Interviewer: A binder for this target, a bacterial MarR family transcriptional regulator, faces helices and loops where charged and polar side chains mingle with small nonpolar ones. How do you cover such a surface without paying too much to displace its water?

The target sequence is: MDVEQSRDARFGYVLKHAQYALRQAMDDRLEAVDLTTPQYAALTALEREDGLSNAEVARRCFVTPQTMHSIVTRLEEEGLLQRTPHPDHGRIQQLHLTDGGQARLDQGHEIVTEIEDGMTEEVTEEELEQAKSVLIRSTAALRET

The starting minibinder, 73 residues long, is: SMSENELYDLLYKVAEEEGYSEDRIDMLIFALEYIFEEYGEEVIRLFESMVRERGAEALVEVAEDFIEYVESQ

Predicted complex (target, then binder):
């Protein structure tokens, strides 16, 4: 038995393995729609909240400044996002999801939904909601000190 | 006291005077914004003090050092 995936394993080990498996599936399958996982995350952040700055998106995506700069440059070149000057901060750019970006993101969402359907195939909706609640509360607890 | 925006403007001016491309300047400004978002108001005050003691050129140095540091991770 793999100790890291047993019920006797530490919660953090189980969480790490689940995250790693999900990330690997996303890395592999998002290629079919010409997205990297960080690009998908960046577009998702902008879908949820229009007008975020580079730094705000980078924090939501857990990427370094250079990686985020590369993501924004590439996505803008492809017409998937656009930048406008912040009205109060002339050196800070606001990022916006374009119609083309939304279309590409929708393709990405279909892939991620398929991955998630597969990983939760034997999980009830109630169990899934409880698991999400546990993870959200655990994250909040760690941010409080 | 200096605002975040004043620090960005100073960084831009110094980097421009030192011959940085617009693309690299954008990257340096992003590095500062990232630092300020990550570490908050207290770090902004430290950068203000640094500019007073060492001059605005220090902003470019720290932004470059930060980019290099995170890339090495």
């Amino acid at each position: 038995m793999d100790v890291e995936q047993s019920r006797d394993a530490r919660f953090g080990y189980v969480l790490k393995h689940a995250q790693y498996a999900l990330r690997q599936a996303m890395d592999d399958r998002l290629e079919a729609v010409d997205l990297t996982t960080p690009q998908y995350a960046a577009l998702t952040a902008l879908e949820r909240e229009d007008g975020l700055s580079n730094a705000e998106v980078a924090r939501r995506c857990f990427v370094t400044p250079q990686t985020m700069h590369s993501i924004v440059t590439r996505l803008e070149e492809e017409g998937l996002l656009q930048r406008t000057p912040h009205p109060d901060h002339g050196r800070i750019q606001q990022l916006h999801l374009t119609d083309g970006g939304q279309a590409r993101l929708d393709q990405g969402h279909e892939i991620v939904t398929e991955i998630e359907d597969g990983m939760t195939e034997e999980v009830t909706e109630e169990e899934l909601e409880q698991a999400k609640s546990v993870l959200i509360r655990s994250t909040a607890a760690l941010r409080e000190t | 006291s200096m605002s975040e925006n004043e620090l960005y403007d100073l960084l831009y001016k110094v980097a421009e005077e030192e011959g940085y491309s617009e693309d690299r300047i954008d990257m340096l400004i992003f590095a500062l914004e990232y630092i300020f978002e990550e570490y908050g108001e207290e770090v902004i005050r430290l950068f203000e003090s640094m500019v007073r003691e060492r001059g605005a050129e220090a902003l470019v140095e720290v932004a470059e050092d930060f980019i290099e540091y995170v890339e090495s991770q």

Designer: Every structure and change in binding here is computed, not measured. The starting design has no reliably predicted placement on the target. Each mutant is compared with the parent, meaning the best design so far.

Interviewer: Is binding gained or reduced with Glu33 to Arg, in the binder's second helix?

Designer: Reduced, by prediction, so Glu33 stays. The edit reverses a charge, but neither version docks convincingly, leaving no contacts to explain the drop.

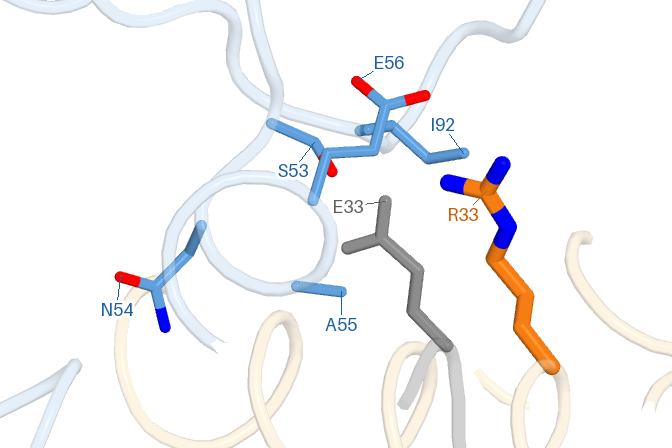
Glu33 to Arg, with the old side chain gray, the new one orange, and target Ser53, Asn54, Ala55, Glu56 and Ile92 blue. In every panel, a dashed line is a polar contact in that particular model; the discussion ignores those that don't recur across predictions.

Interviewer: Can Asn5 to Tyr, in the first helix, be regarded as beneficial?

Designer: No, it is predicted to be inconsequential. With an aromatic ring replacing the small amide, the binder's placement remains uncertain, and the parent stands.

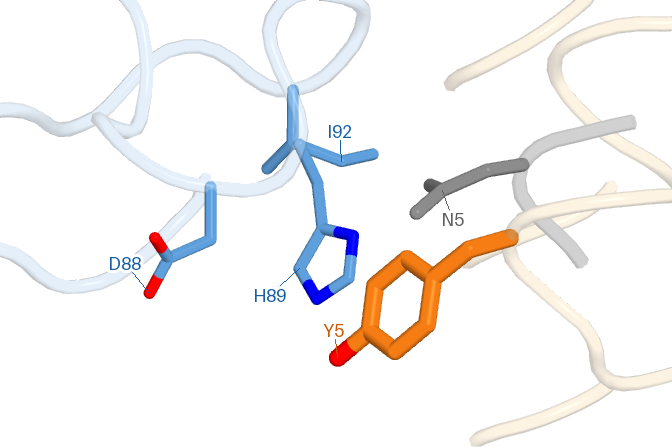
Asn5 to Tyr, with target Asp88, His89 and Ile92.

Interviewer: Does Asn5 to Asp disrupt association with the target?

Designer: No, modelled association is about the same. Adding a negative charge at similar size also leaves the docking unresolved, so Asn5 stays.

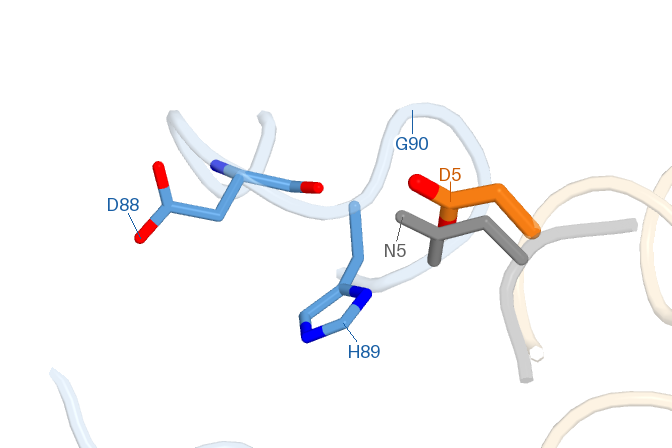
Asn5 to Asp, with target Asp88, His89 and Gly90.

Interviewer: With Met27 to Leu, in the second helix, would the binder lose grip?

Designer: No, its predicted grip tightens, and this becomes the parent. A credible pose emerges, with Leu27 against target Pro65, Gln66 and His69. Leucine is branched and less flexible than methionine, which may help it settle on this target helix.

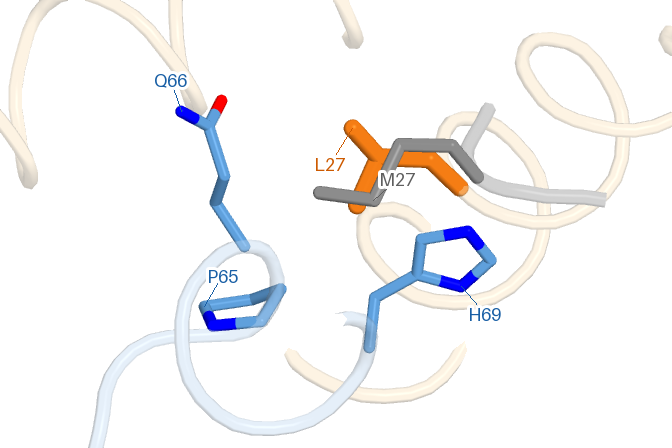
Met27 to Leu, with target Pro65, Gln66 and His69.

Interviewer: Good or bad for binding: Ile29 to Glu, in the same binder helix?

Designer: Bad, in the prediction, so it is dropped. Ile29 rests against target Arg91, whereas the mutant has no dependable pose. Although glutamate could pair with arginine, nonpolar contact along the arginine side chain may matter more here.

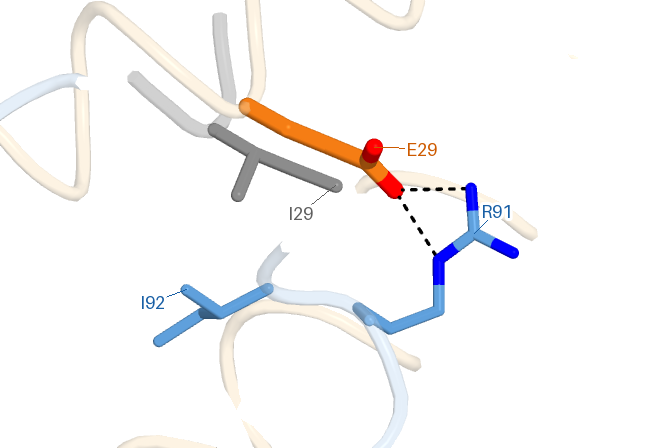
Ile29 to Glu, with target Arg91 and Ile92.

Interviewer: Can I order Phe30 to Ser, next door, without worrying about losing binding?

Designer: Yes, binding is expected to improve, and the edit carries forward. Phe30 touches target Asn54, Pro65 and His69, while serine keeps only Asn54. Binder Ile67 now reaches target Gln66, though binder Glu33 nears the like charge of target Glu56. Removing the ring may let the binder seat better.

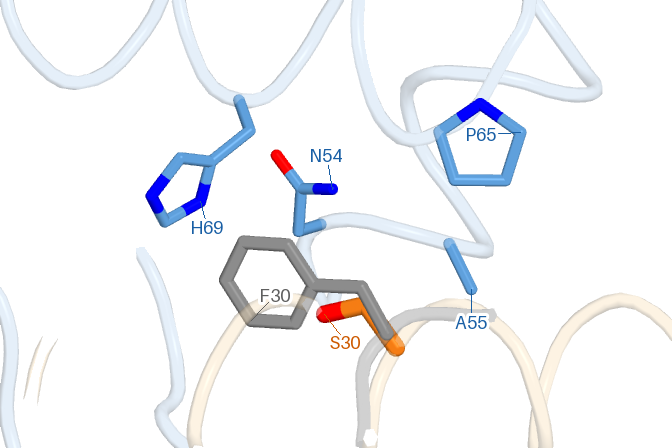
Phe30 to Ser, with target Asn54, Ala55, Pro65 and His69.

Interviewer: Is binding gained or reduced with Ser30 to Asn?

Designer: Reduced, as modelled, so serine stays. Asparagine still touches target Asn54 and even adds a hydrogen bond to target His69. Its extra bulk may cost more than that bond returns.

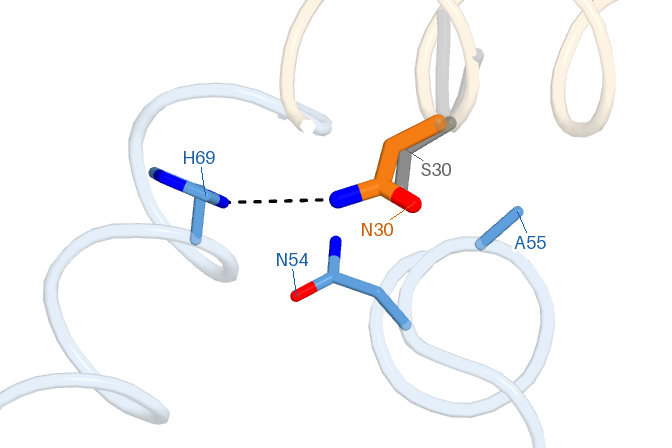
Ser30 to Asn, with target Asn54, Ala55 and His69.

Interviewer: Is Arg24 to Ile, early in the second helix, beneficial for engaging the target?

Designer: No, it is computed to be detrimental and is set aside. Arg24 only grazes target Gln66, and isoleucine makes no lasting contact. Binder Tyr34 also loses target Ala58, so the effect may be indirect, through how the helix sits.

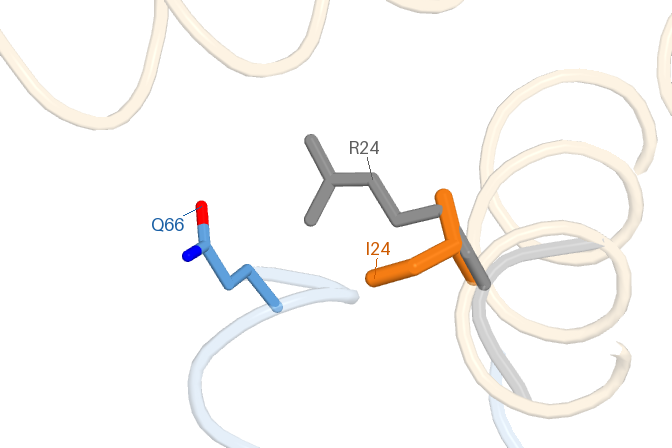
Arg24 to Ile, with target Gln66.

Interviewer: Do Ser30 to Pro and, in the fourth helix, Glu71 to Gln together disrupt association?

Designer: Yes, predicted association is severely disrupted, and neither is kept. In the parent, Ser30 meets target Asn54, while Glu71 hydrogen-bonds to target Thr64 and leans on Gln66. The mutant has no trustworthy placement. Proline plausibly distorts the second helix, but the two effects cannot be separated.

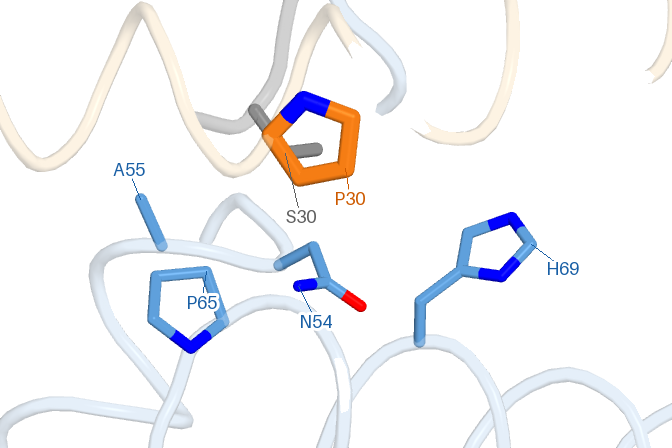
Ser30 to Pro, with target Asn54, Ala55, Pro65 and His69.

Interviewer: Would Asp9 to Glu, in the first helix, loosen the grip?

Designer: No, the modelled grip stays about the same, and Asp9 remains. Either acid forms a salt bridge with target Arg91, which suggests some latitude in length. Binder Asn5 loses its hydrogen bond to target His89 without evident net cost.

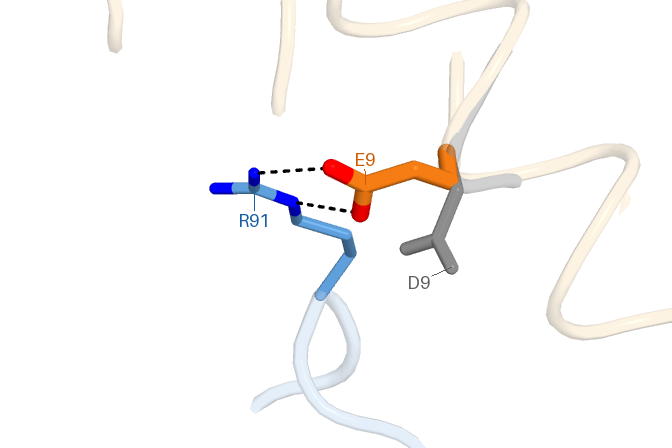
Asp9 to Glu, with target Arg91.

Interviewer: Good or bad for binding: Arg24 to Pro?

Designer: Very bad, by prediction, so Arg24 stays. The arginine merely brushes target Gln66, yet with proline the whole pose becomes uncertain. Proline restricts the backbone and lacks an amide hydrogen, so it may disturb the helix that carries binder Leu27.

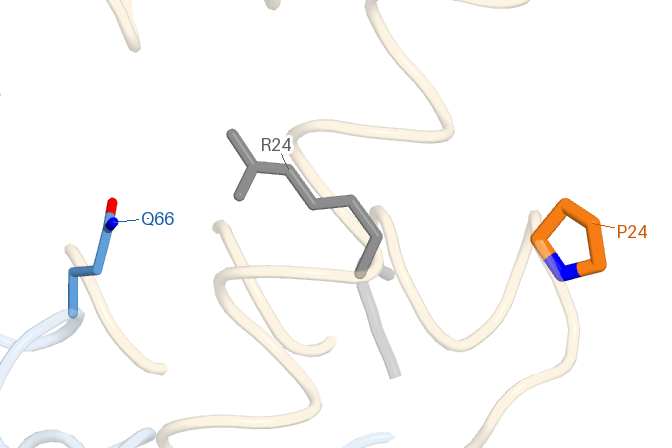
Arg24 to Pro, with the mutant laid onto the parent's pose and target Gln66 drawn.

Interviewer: Can I order Tyr34 to Phe, in the second helix, without risking binding?

Designer: Yes, binding is expected to hold steady, though the parent keeps tyrosine. Both rings lie against target Ala55, Ala58, Arg59 and Pro65, and a backbone hydrogen bond to Arg59 persists. The hydroxyl appears dispensable.

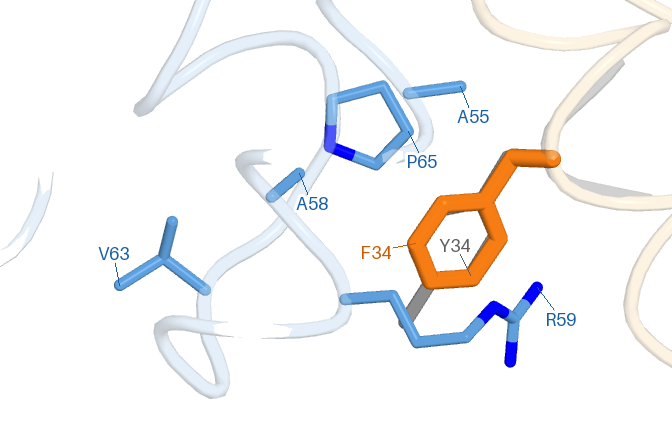
Tyr34 to Phe, with target Ala55, Ala58, Arg59, Val63 and Pro65.

Interviewer: Is binding gained or reduced with Asp26 to Lys, also in the second helix?

Designer: Sharply reduced, in the prediction, and the edit is discarded. Asp26 forms a salt bridge with target Arg83. Lysine touches target Gln93 but puts a positive charge beside that arginine, probably turning attraction into repulsion.

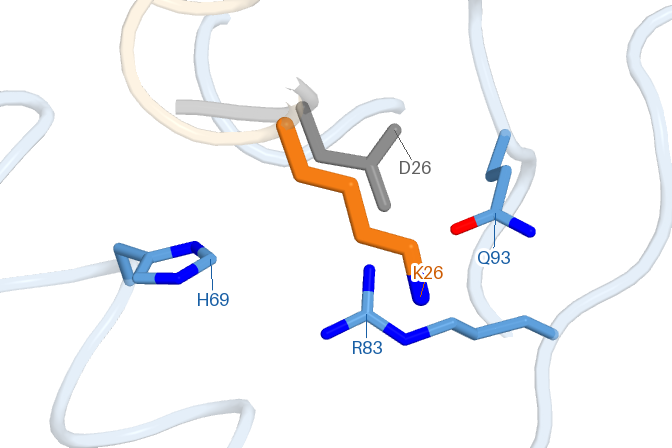
Asp26 to Lys, with target His69, Arg83 and Gln93.

Interviewer: Can Glu71 to His be regarded as beneficial?

Designer: No, it makes little computed difference, and the parent stands. Histidine gives up the hydrogen bond to target Thr64 and only skims Gln66, while binder Ser30 loses target Asn54. That hydrogen bond seems not to be essential.

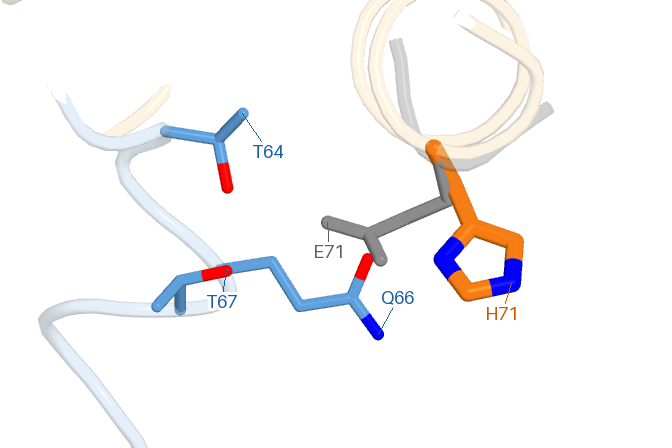
Glu71 to His, with target Thr64, Gln66 and Thr67.

Interviewer: Does Glu71 to Tyr disrupt association?

Designer: Yes, modelled association weakens, so Glu71 stays. Tyrosine keeps contact with target Gln66 and loses the Thr64 bond, but histidine loses that too without penalty. The larger ring may instead shift the binder, since its Tyr34 comes away from target Ala58.

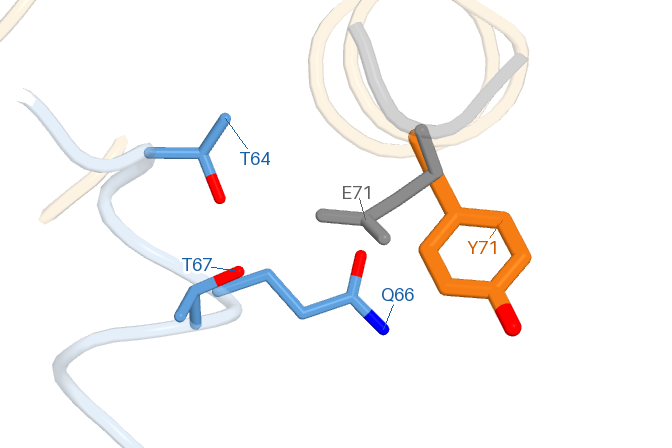
Glu71 to Tyr, with target Thr64, Gln66 and Thr67.

Interviewer: If a mutant combined Asp26 to Gln and Glu37 to Leu, both in the second helix, would it lose grip?

Designer: No, its predicted grip tightens greatly, and it becomes the parent. Gln26 gives up the salt bridge to target Arg83 and lightly touches His69, Arg91 and Gln93. Binder Glu37 pairs with target Arg59 but sits near the negative Glu56, whereas Leu37 nestles against both and against Ala55. Binder Tyr34 loses its own contact with that alanine. Less repulsion and more nonpolar packing may outweigh two lost salt bridges, though neither edit can be credited alone.

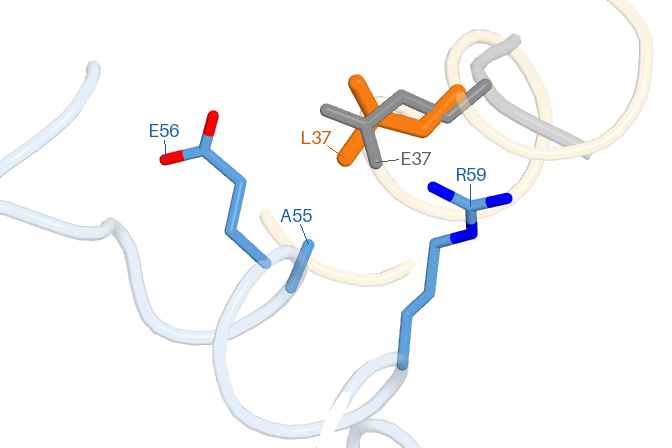
Glu37 to Leu, with target Ala55, Glu56 and Arg59.

Interviewer: Good or bad for binding: Ile67 to Lys, in the fourth helix?

Designer: Bad, as computed, so Ile67 remains. Packing against target Gln66 gives way to a hydrogen bond with it, and binder Phe66 loses target Pro65. A bond from a flexible, charged side chain may be poor compensation for nonpolar contact.

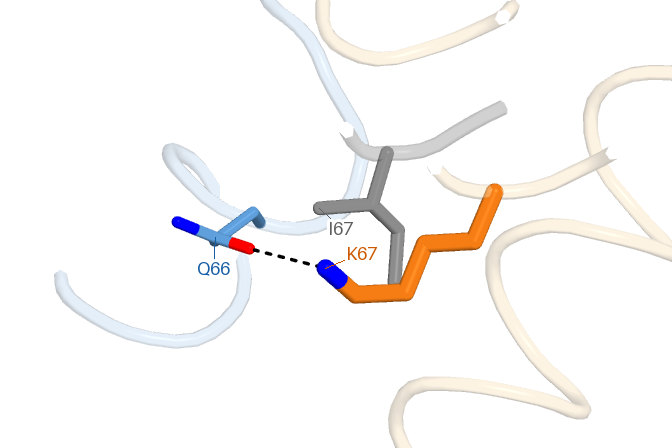
Ile67 to Lys, with target Gln66.

Interviewer: Can I order Lys13 to Glu, in the first helix, with Val70 to Leu, in the fourth, and still keep binding?

Designer: Yes, predicted binding holds steady, but neither is adopted. Position 13 has no consistent target contact with either charge. Leu70 keeps valine's contact with target Thr64 and adds Pro65, while binder Phe66 loses that proline, perhaps an even trade.

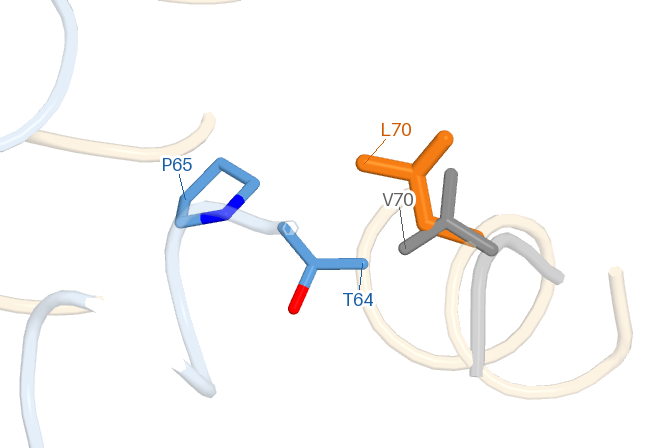
Val70 to Leu, with target Thr64 and Pro65.

Interviewer: Which design comes out best overall?

Designer: The one carrying Met27 to Leu, Phe30 to Ser, Asp26 to Gln and Glu37 to Leu. It is predicted to bind far better than the start, with a confidently modelled interface.

Its sequence is: SMSENELYDLLYKVAEEEGYSEDRIQLLISALEYIFLEYGEEVIRLFESMVRERGAEALVEVAEDFIEYVESQ

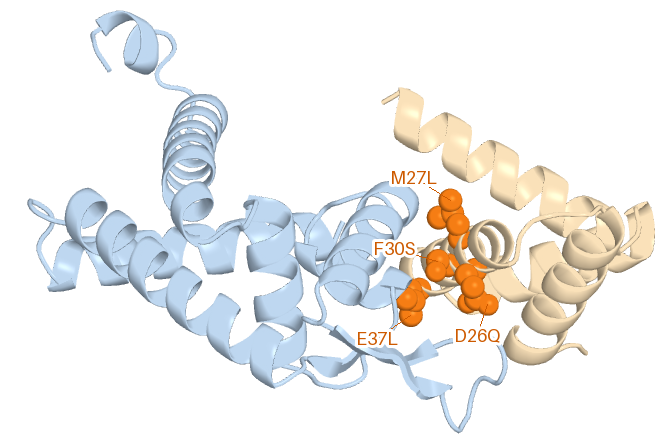
The final complex, with the target pale blue, the binder pale orange, and side chains that differ from the start as orange spheres.

Interviewer: What does this target want from a binder?

Designer: The predictions favor a second helix with a largely nonpolar face: Leu27 on target Pro65, Gln66 and His69, an aromatic ring at 34 over target Ala58, Arg59 and Pro65, and a small serine at 30 beside target Asn54. They also favor Leu37 across target Ala55, Glu56 and Arg59, at least alongside a neutral Gln26.

From the binder's fourth helix, nonpolar Phe66, Ile67 and Val70 cover target Pro65, Gln66 and Thr64, respectively. From its first, Tyr8 and Tyr12 lie against target Arg91, and Asn5 hydrogen-bonds to target Asp88 and His89. Binder acids at 9 and 38 pair with target Arg91 and Arg59.

The predictions disfavor positive charge at binder positions 26, 33 and 67, glutamate at 29, bulk at 30, tyrosine at 71, and isoleucine or proline at 24. An added hydrogen bond is no guarantee of better predicted binding here, where the fit of the helices appears to count for more.